# Reshaping a nanobody interface for YheE

The target is YheE, a protein from Bacillaceae; the sequence used here may be one domain of it.

Target sequence: MFSHFQYKSVGLKARKPKWEISFFYQGSYYRALYLHDGQFDWFEPAPPESEQEKLQSQIHELMLFHVYEK

Starting nanobody (VHH): EVQLVESGGGTVQPGGSLRLSCEVSGTTSPIVIMGWDRQAPGKQRELVATIENDGETDYADSVKGRFAISRDKDKNTVYLEMNNLKPEDTAVYYCDVNLYDRGRFKIDESWGQGTQVTVSS

Modelled complex:
Amino acid sequence: MFSHFQYKSVGLKARKPKWEISFFYQGSYYRALYLHDGQFDWFEPAPPESEQEKLQSQIHELMLFHVYEK
Amino acid sequence: EVQLVESGGGTVQPGGSLRLSCEVSGTTSPIVIMGWDRQAPGKQRELVATIENDGETDYADSVKGRFAISRDKDKNTVYLEMNNLKPEDTAVYYCDVNLYDRGRFKIDESWGQGTQVTVSS
């Protein structure tokens, strides 16, 4: 499980919005750009590749509840 | 199928006012951004104004202070009040929205067929 999920809007007011997201997972701090097409651009260090699918699925749900379903 | 119906266009004299409306229907997808684009003959389509689902607005520099965007969340309707209209505002105005596709985790854009605004003496 990860904690301290944060997000903020970044970039221009274009029709392809993106967000900078951050969180803690297993004692490490991770940051990424969450793109309008659901893809992630991880800043370094990225989470281990074996963990990314699970983390990304959870982040999709957080974005839905906190950003899209308002 | 999502439908966007624009109305309120027309011909006015310089200095005049118009109010555009756009009603969005046929979808249960979250609407993330609503707004208006315009395209004059021979020119590129440009963003005019946007309003996000949290109420934050933004405007093109050329319309700041003259145009006001607003929305009615209960009716999924976005409005553009256009005041002190100038000949350079002549264009087709398109209602343009961003919807979230849960199945693909992506934000898609949809736009209407447009409504003509003509400013001439």

Residues are numbered sequentially along each chain, not by an antibody scheme. All structures and binding effects here are model predictions, and experiments might show otherwise.

The site on YheE combines a helix bearing H60, L64, V67, Y68 and E69, the strand residue W19, and loops around R15, P17 and H36. The nanobody starts with Y100, F105 and I107 of its third binding loop, CDR3, against this surface, and forms salt bridges with target R15 and E69. Each variant is made from the best design so far and compared with it.

## N53V and E109R

Binder N53, in CDR2, hydrogen-bonds to the backbone of target V67, while E109, in CDR3, forms a salt bridge with target R15. With N53V and E109R, predicted binding is reduced. The variant cannot be placed reliably on the target. Valine has no side-chain hydrogen bond to offer and arginine could repel R15, so either may contribute.

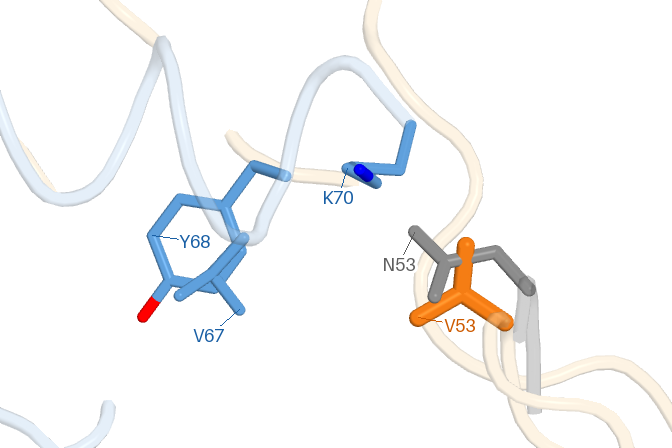
N53V beside target V67, Y68 and K70, with the old side chain gray, the new one orange and target residues blue. The close-ups each come from a single predicted structure, whose polar contacts are dashed; some don't hold up in repeat predictions, and the text doesn't count them.

## N53T and Y100R

N53T shortens the side chain bonded to target V67, and Y100R replaces a CDR3 ring lying against target L64 and Y68. Predicted affinity is far lower, and no dependable binding arrangement emerges. A charge probably suits this nonpolar patch poorly, though threonine may also fall short of the backbone.

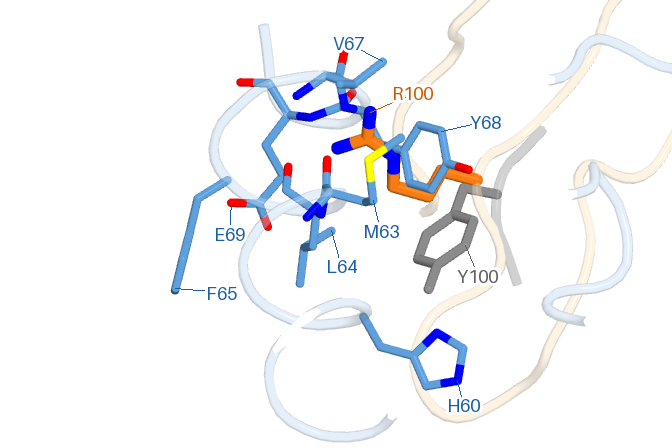
Y100R laid onto the earlier design's pose, near target L64, Y68 and E69.

## I107L

In CDR3, I107 rests among target P17, W19, H36 and Y68, and its backbone hydrogen-bonds to that of H36. I107L is computed to be favorable and is carried forward.

Leucine keeps these contacts except W19. Elsewhere, binder N53 gains a hydrogen bond to the backbone of target Y68, and binder D54 meets target K70. Leucine is the same size as isoleucine but branches farther from the backbone, which suggests that shape accounts for the gain.

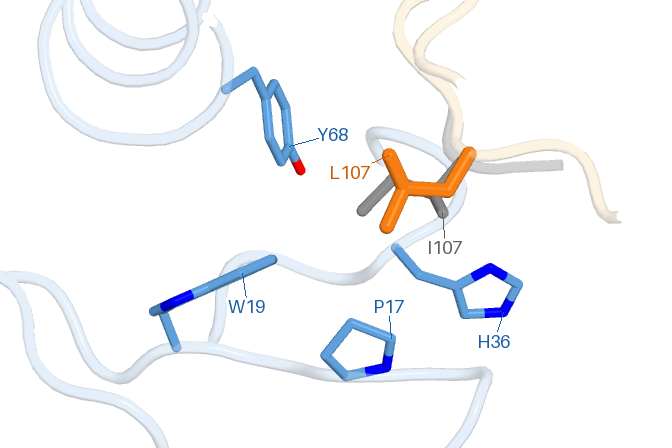
I107L among target P17, W19, H36 and Y68.

## I33Q, D54Q, E56D and L107T

Binder I33, in CDR1, touches target P17, as does L107. In CDR2, D54 contacts target K70 and E56 has no stable partner. Together, these substitutions are predicted to weaken binding greatly, leaving the new contacts unresolved. Putting polar groups on both sides of a nonpolar contact region around P17 is a plausible cause.

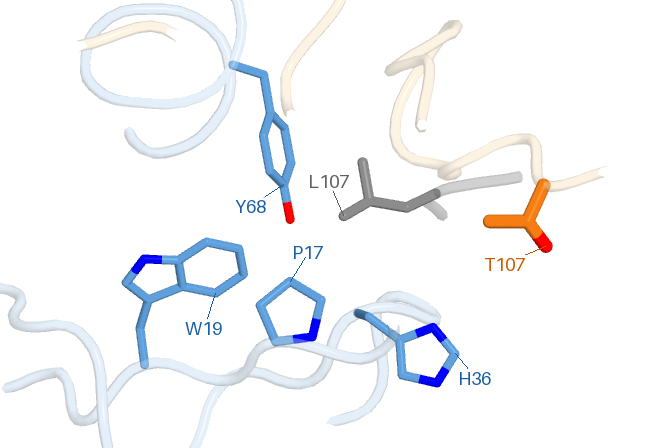
L107T overlaid on the earlier design's pose, with target P17, W19, H36 and Y68.

## N98W and Y100F

N98W puts a large ring at a CDR3 position that hydrogen-bonds to target R15. Y100F removes the hydroxyl from the ring against target L64 and Y68. Predicted binding is improved, and both substitutions are kept.

The nanobody shifts on the target. W98 lies against target K16, P17 and H36, and F100 against L64, Y68 and E69. Binder V32 gains contact with target W19, while binder L47 and T50 reach target L12. The salt bridge from binder D37 to target R15 is lost, as are the recently gained N53 and D54 contacts. Broader nonpolar packing seems to outweigh these losses, although neither substitution can be credited alone.

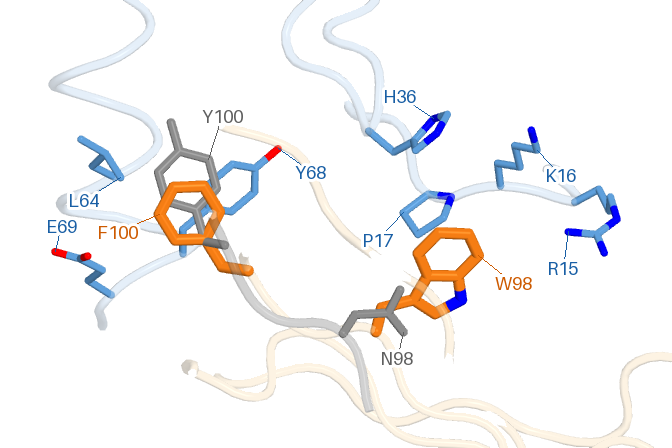
N98W and Y100F with target K16, P17, H36, L64, Y68 and E69.

## V32L and K106W

Both substitutions add bulk: V32, in CDR1, sits against target W19 and Y68, and K106, in CDR3, against target D37. The pair is predicted to destabilize the complex severely. No trustworthy structure results, so crowding at either position is only a possibility.

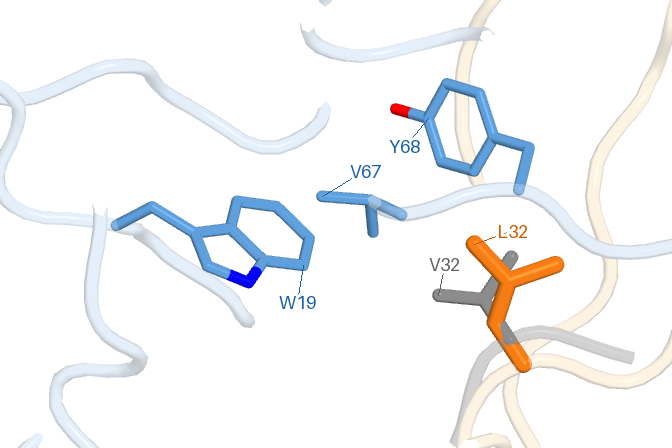
V32L beside target W19, V67 and Y68.

## F100W and L107F

Binder F100 covers target L64, Y68 and E69, while L107 now touches target W19 as well as P17, H36 and Y68. With both enlarged, predicted affinity is much lower and the binding mode is uncertain. Since both positions border Y68, the larger rings may compete for limited room.

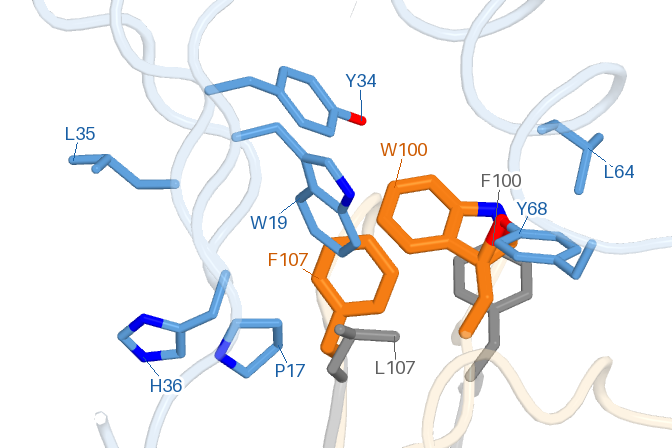
F100W and L107F near target P17, W19, H36, L64 and Y68.

## E52N, D58Q, F100L and L107N

In CDR2, E52 hydrogen-bonds to target S9, and D58 to the backbone of target L12. They change along with F100 and L107, which both contact target Y68. The combination is computed to be highly unfavorable and yields no reliable contacts. Burying polar asparagine at position 107 could be costly, but its effect cannot be separated from the rest.

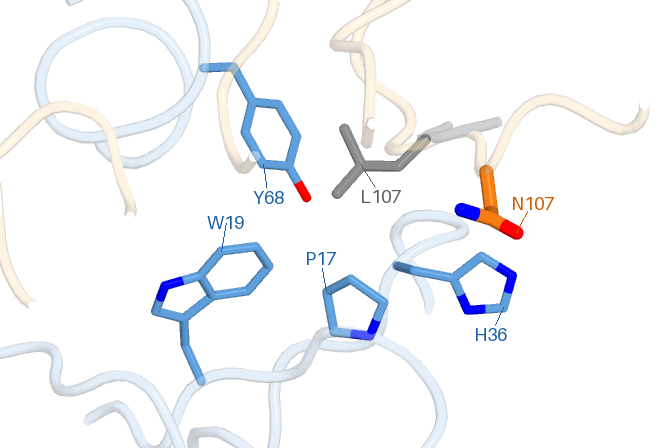
L107N laid onto the earlier design's pose, among target P17, W19, H36 and Y68.

## D54I, F100M, F105L and L107V

Binder D54 only grazes target K70. In CDR3, F100 lies along the target helix, F105 meets its H60 and L64, and L107 sits by P17 and W19. Predicted binding is sharply reduced by these substitutions, with no well-defined placement. The CDR3 replacements are all hydrophobic, suggesting that size and shape may matter as well.

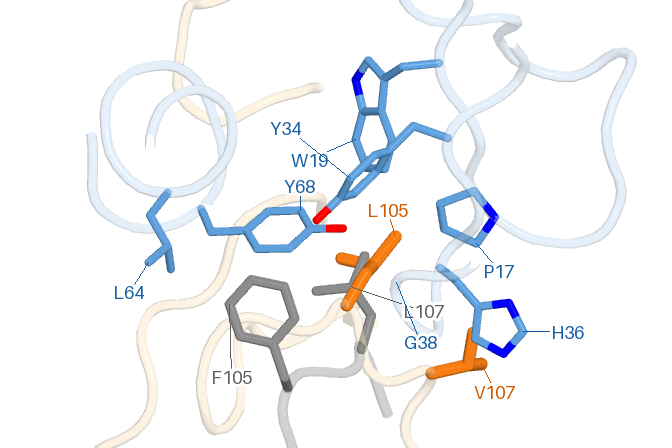
F105L and L107V overlaid on the earlier design's pose, near target P17, W19, H36, L64 and Y68.

## F105L

Here F105L alone replaces the ring touching target H60 and L64. It is predicted to weaken binding. Leucine loses those helix contacts and only brushes target D37 and G38, so phenylalanine's reach and flat face probably serve this position better.

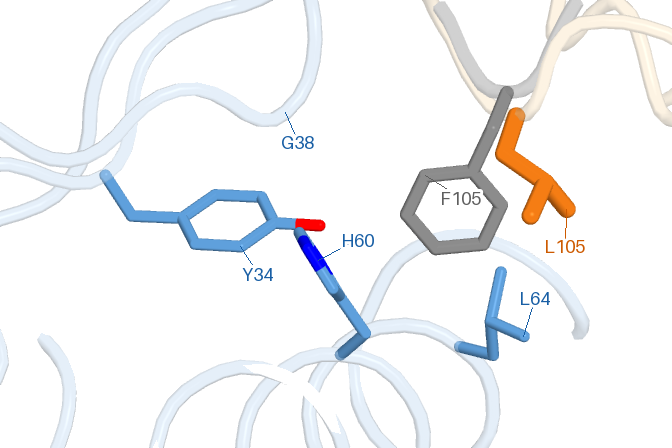
F105L with target Y34, G38, H60 and L64.

## N53F, D54Y, F100M and R102S

Aromatic rings replace binder N53, bonded to target V67, and D54, at the edge of target K70. In CDR3, F100 gives up its ring against the helix, and R102 its charge opposite target E69. Predicted affinity is far lower. The structure is too uncertain to show why, but the new side chains can supply neither the V67 hydrogen bond nor the E69 salt bridge.

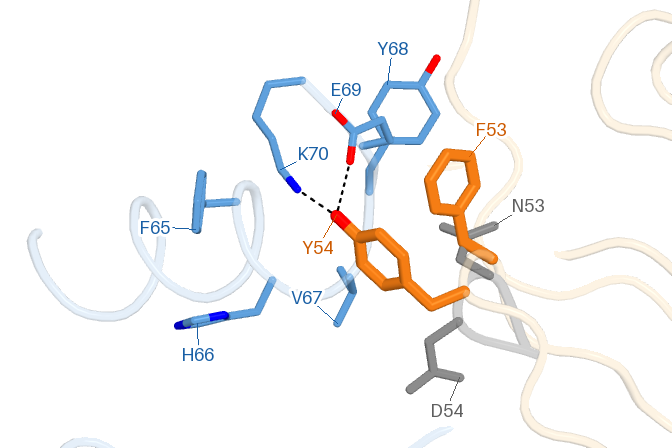
N53F and D54Y beside target V67, Y68, E69 and K70.

## R102N

R102N changes only the binder's salt-bridge partner for target E69. It is computed to be strongly unfavorable, and the nanobody has no clear placement. Asparagine is short and neutral, so arginine's charge and reach likely help anchor CDR3.

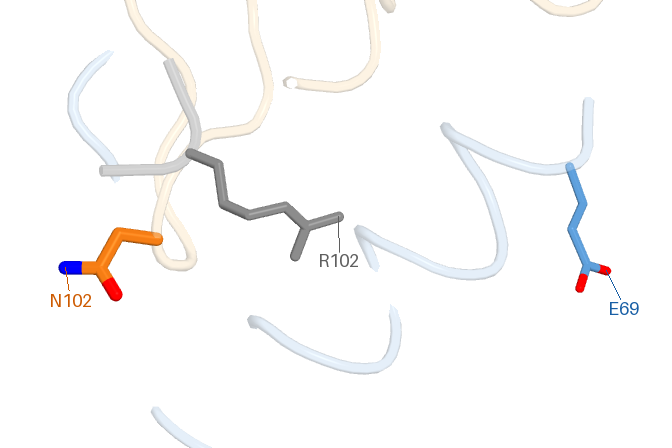
R102N opposite target E69.

## W98Y and E109D

Binder W98 spans target K16, P17 and H36, whereas E109 no longer has a consistent partner. Making both smaller is predicted to destabilize the complex greatly, and new contacts cannot be assigned. Loss of tryptophan's broad surface is the likelier cause, though E109D might alter the loop's shape.

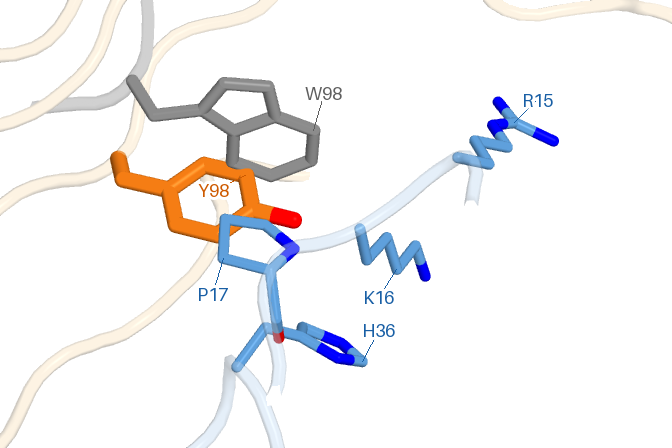
W98Y near target R15, K16, P17 and H36.

## I33V, E52L, T57A and K106R

Binder I33 touches target P17 and W19, E52 bonds to target S9, and K106 lies against target D37. T57, in CDR2, makes no lasting contact. With these substitutions predicted affinity is higher, and the variant becomes the best design so far.

R106 keeps the D37 contact and adds a hydrogen bond to target H36. V33 retains only P17, L52 scarcely reaches S9, and A57 remains without a partner. Arginine's added bond may explain the gain, but this variant does not isolate it.

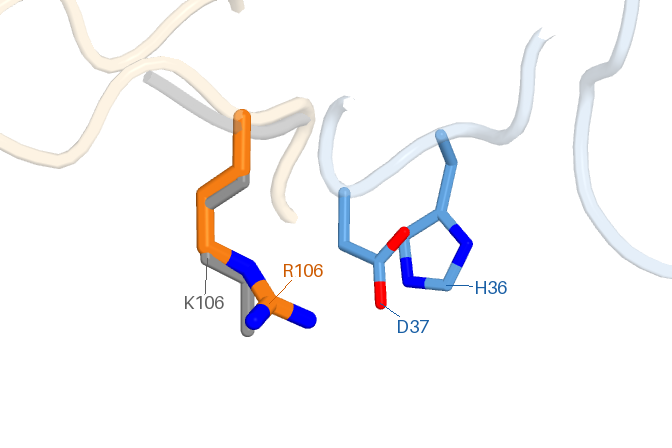
K106R beside target H36 and D37.

## Y59W and R106N

Y59, in CDR2, skims target L12, while R106 engages target H36 and D37. Predicted binding is reduced with Y59W and R106N. W59 remains marginal, and N106 touches D37 without bonding to H36. That loss fits a useful role for the longer arginine, though W59 may contribute.

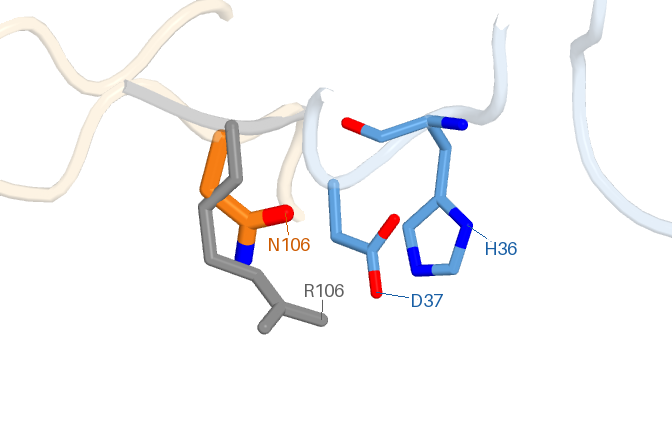
R106N next to target H36 and D37.

## V32L

V32L, now on its own, lengthens the side chain against target W19 and Y68. It is computed to be very unfavorable. Leucine keeps both contacts and adds target V67, while binder D58 loses touch with target G11. These changes do not readily explain so large an effect; the extra bulk may strain a close fit.

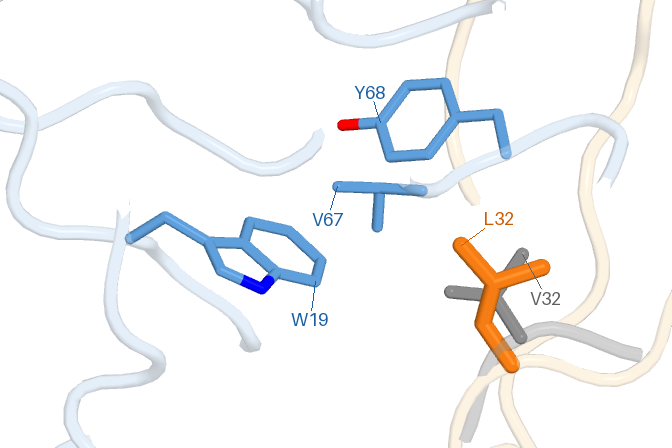
V32L with target W19, V67 and Y68.

## V33K, F100W, R102Y and L107V

Binder V33 touches target P17, F100 lies on the helix, R102 pairs with E69, and L107 sits among P17, W19, H36 and Y68. This set is predicted to weaken binding substantially.

K33 bonds to the backbone of target R15, and W100 contacts H60, L64 and Y68. However, Y102 has no stable partner, V107 loses W19 and Y68, and binder W98 loses K16 and H36. The missing salt bridge and thinner packing probably outweigh the additions.

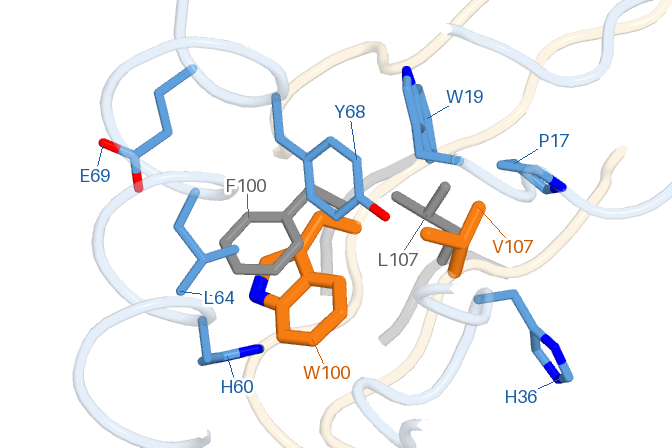
F100W and L107V among target P17, W19, H36, H60, L64 and Y68.

## L52K, Y59T, R106W and L107V

Binder L52 and Y59 lightly contact target S9 and L12, respectively, while R106 and L107 both hydrogen-bond to target H36. Predicted binding is greatly reduced by these substitutions, and no convincing arrangement emerges. Losing arginine's bond while shortening residue 107 is a reasonable, unproven explanation.

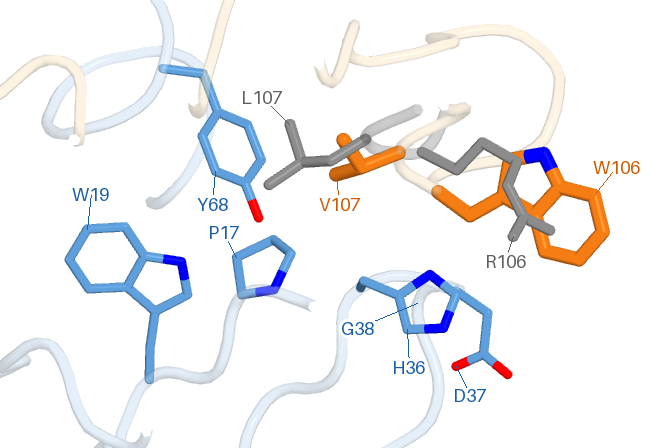
R106W and L107V laid onto the earlier design's pose, near target P17, W19, H36, D37 and Y68.

## The resulting design

The best design overall carries I33V, E52L, T57A, N98W, Y100F, K106R and I107L. Its predicted affinity is far higher than that of the starting nanobody, and its interface is modelled with confidence.

Final sequence: EVQLVESGGGTVQPGGSLRLSCEVSGTTSPIVVMGWDRQAPGKQRELVATILNDGEADYADSVKGRFAISRDKDKNTVYLEMNNLKPEDTAVYYCDVWLFDRGRFRLDESWGQGTQVTVSS

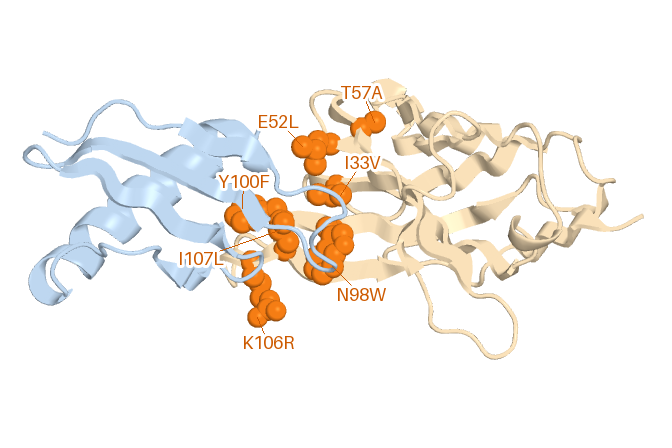
The final complex, with the target pale blue, the binder pale orange and side chains that differ from the start as orange spheres.

## What YheE wants from a binder

The predictions favor closely fitted nonpolar side chains over target P17, W19, H36 and the helix. Single substitutions support leucine over isoleucine at binder position 107, valine over leucine at 32, and phenylalanine over leucine at 105. W98 and F100 are favored as a pair.

Around this core, the clearest polar preference is for binder R102 opposite target E69. The favored design also has hydrogen bonds from N53 to the backbone of target V67, D58 to that of L12, and R106 to H36, plus a salt bridge from E56 to target K8, though none is tested alone.

The predictions argue against extra bulk at 32 and against losing the ring at 105 or the charge at 102. Polar, smaller or aromatic replacements for L107, and departures from W98 or F100, also fare poorly, but always alongside other substitutions. Shape appears to matter as much as hydrophobicity: an added contact does not by itself improve predicted binding.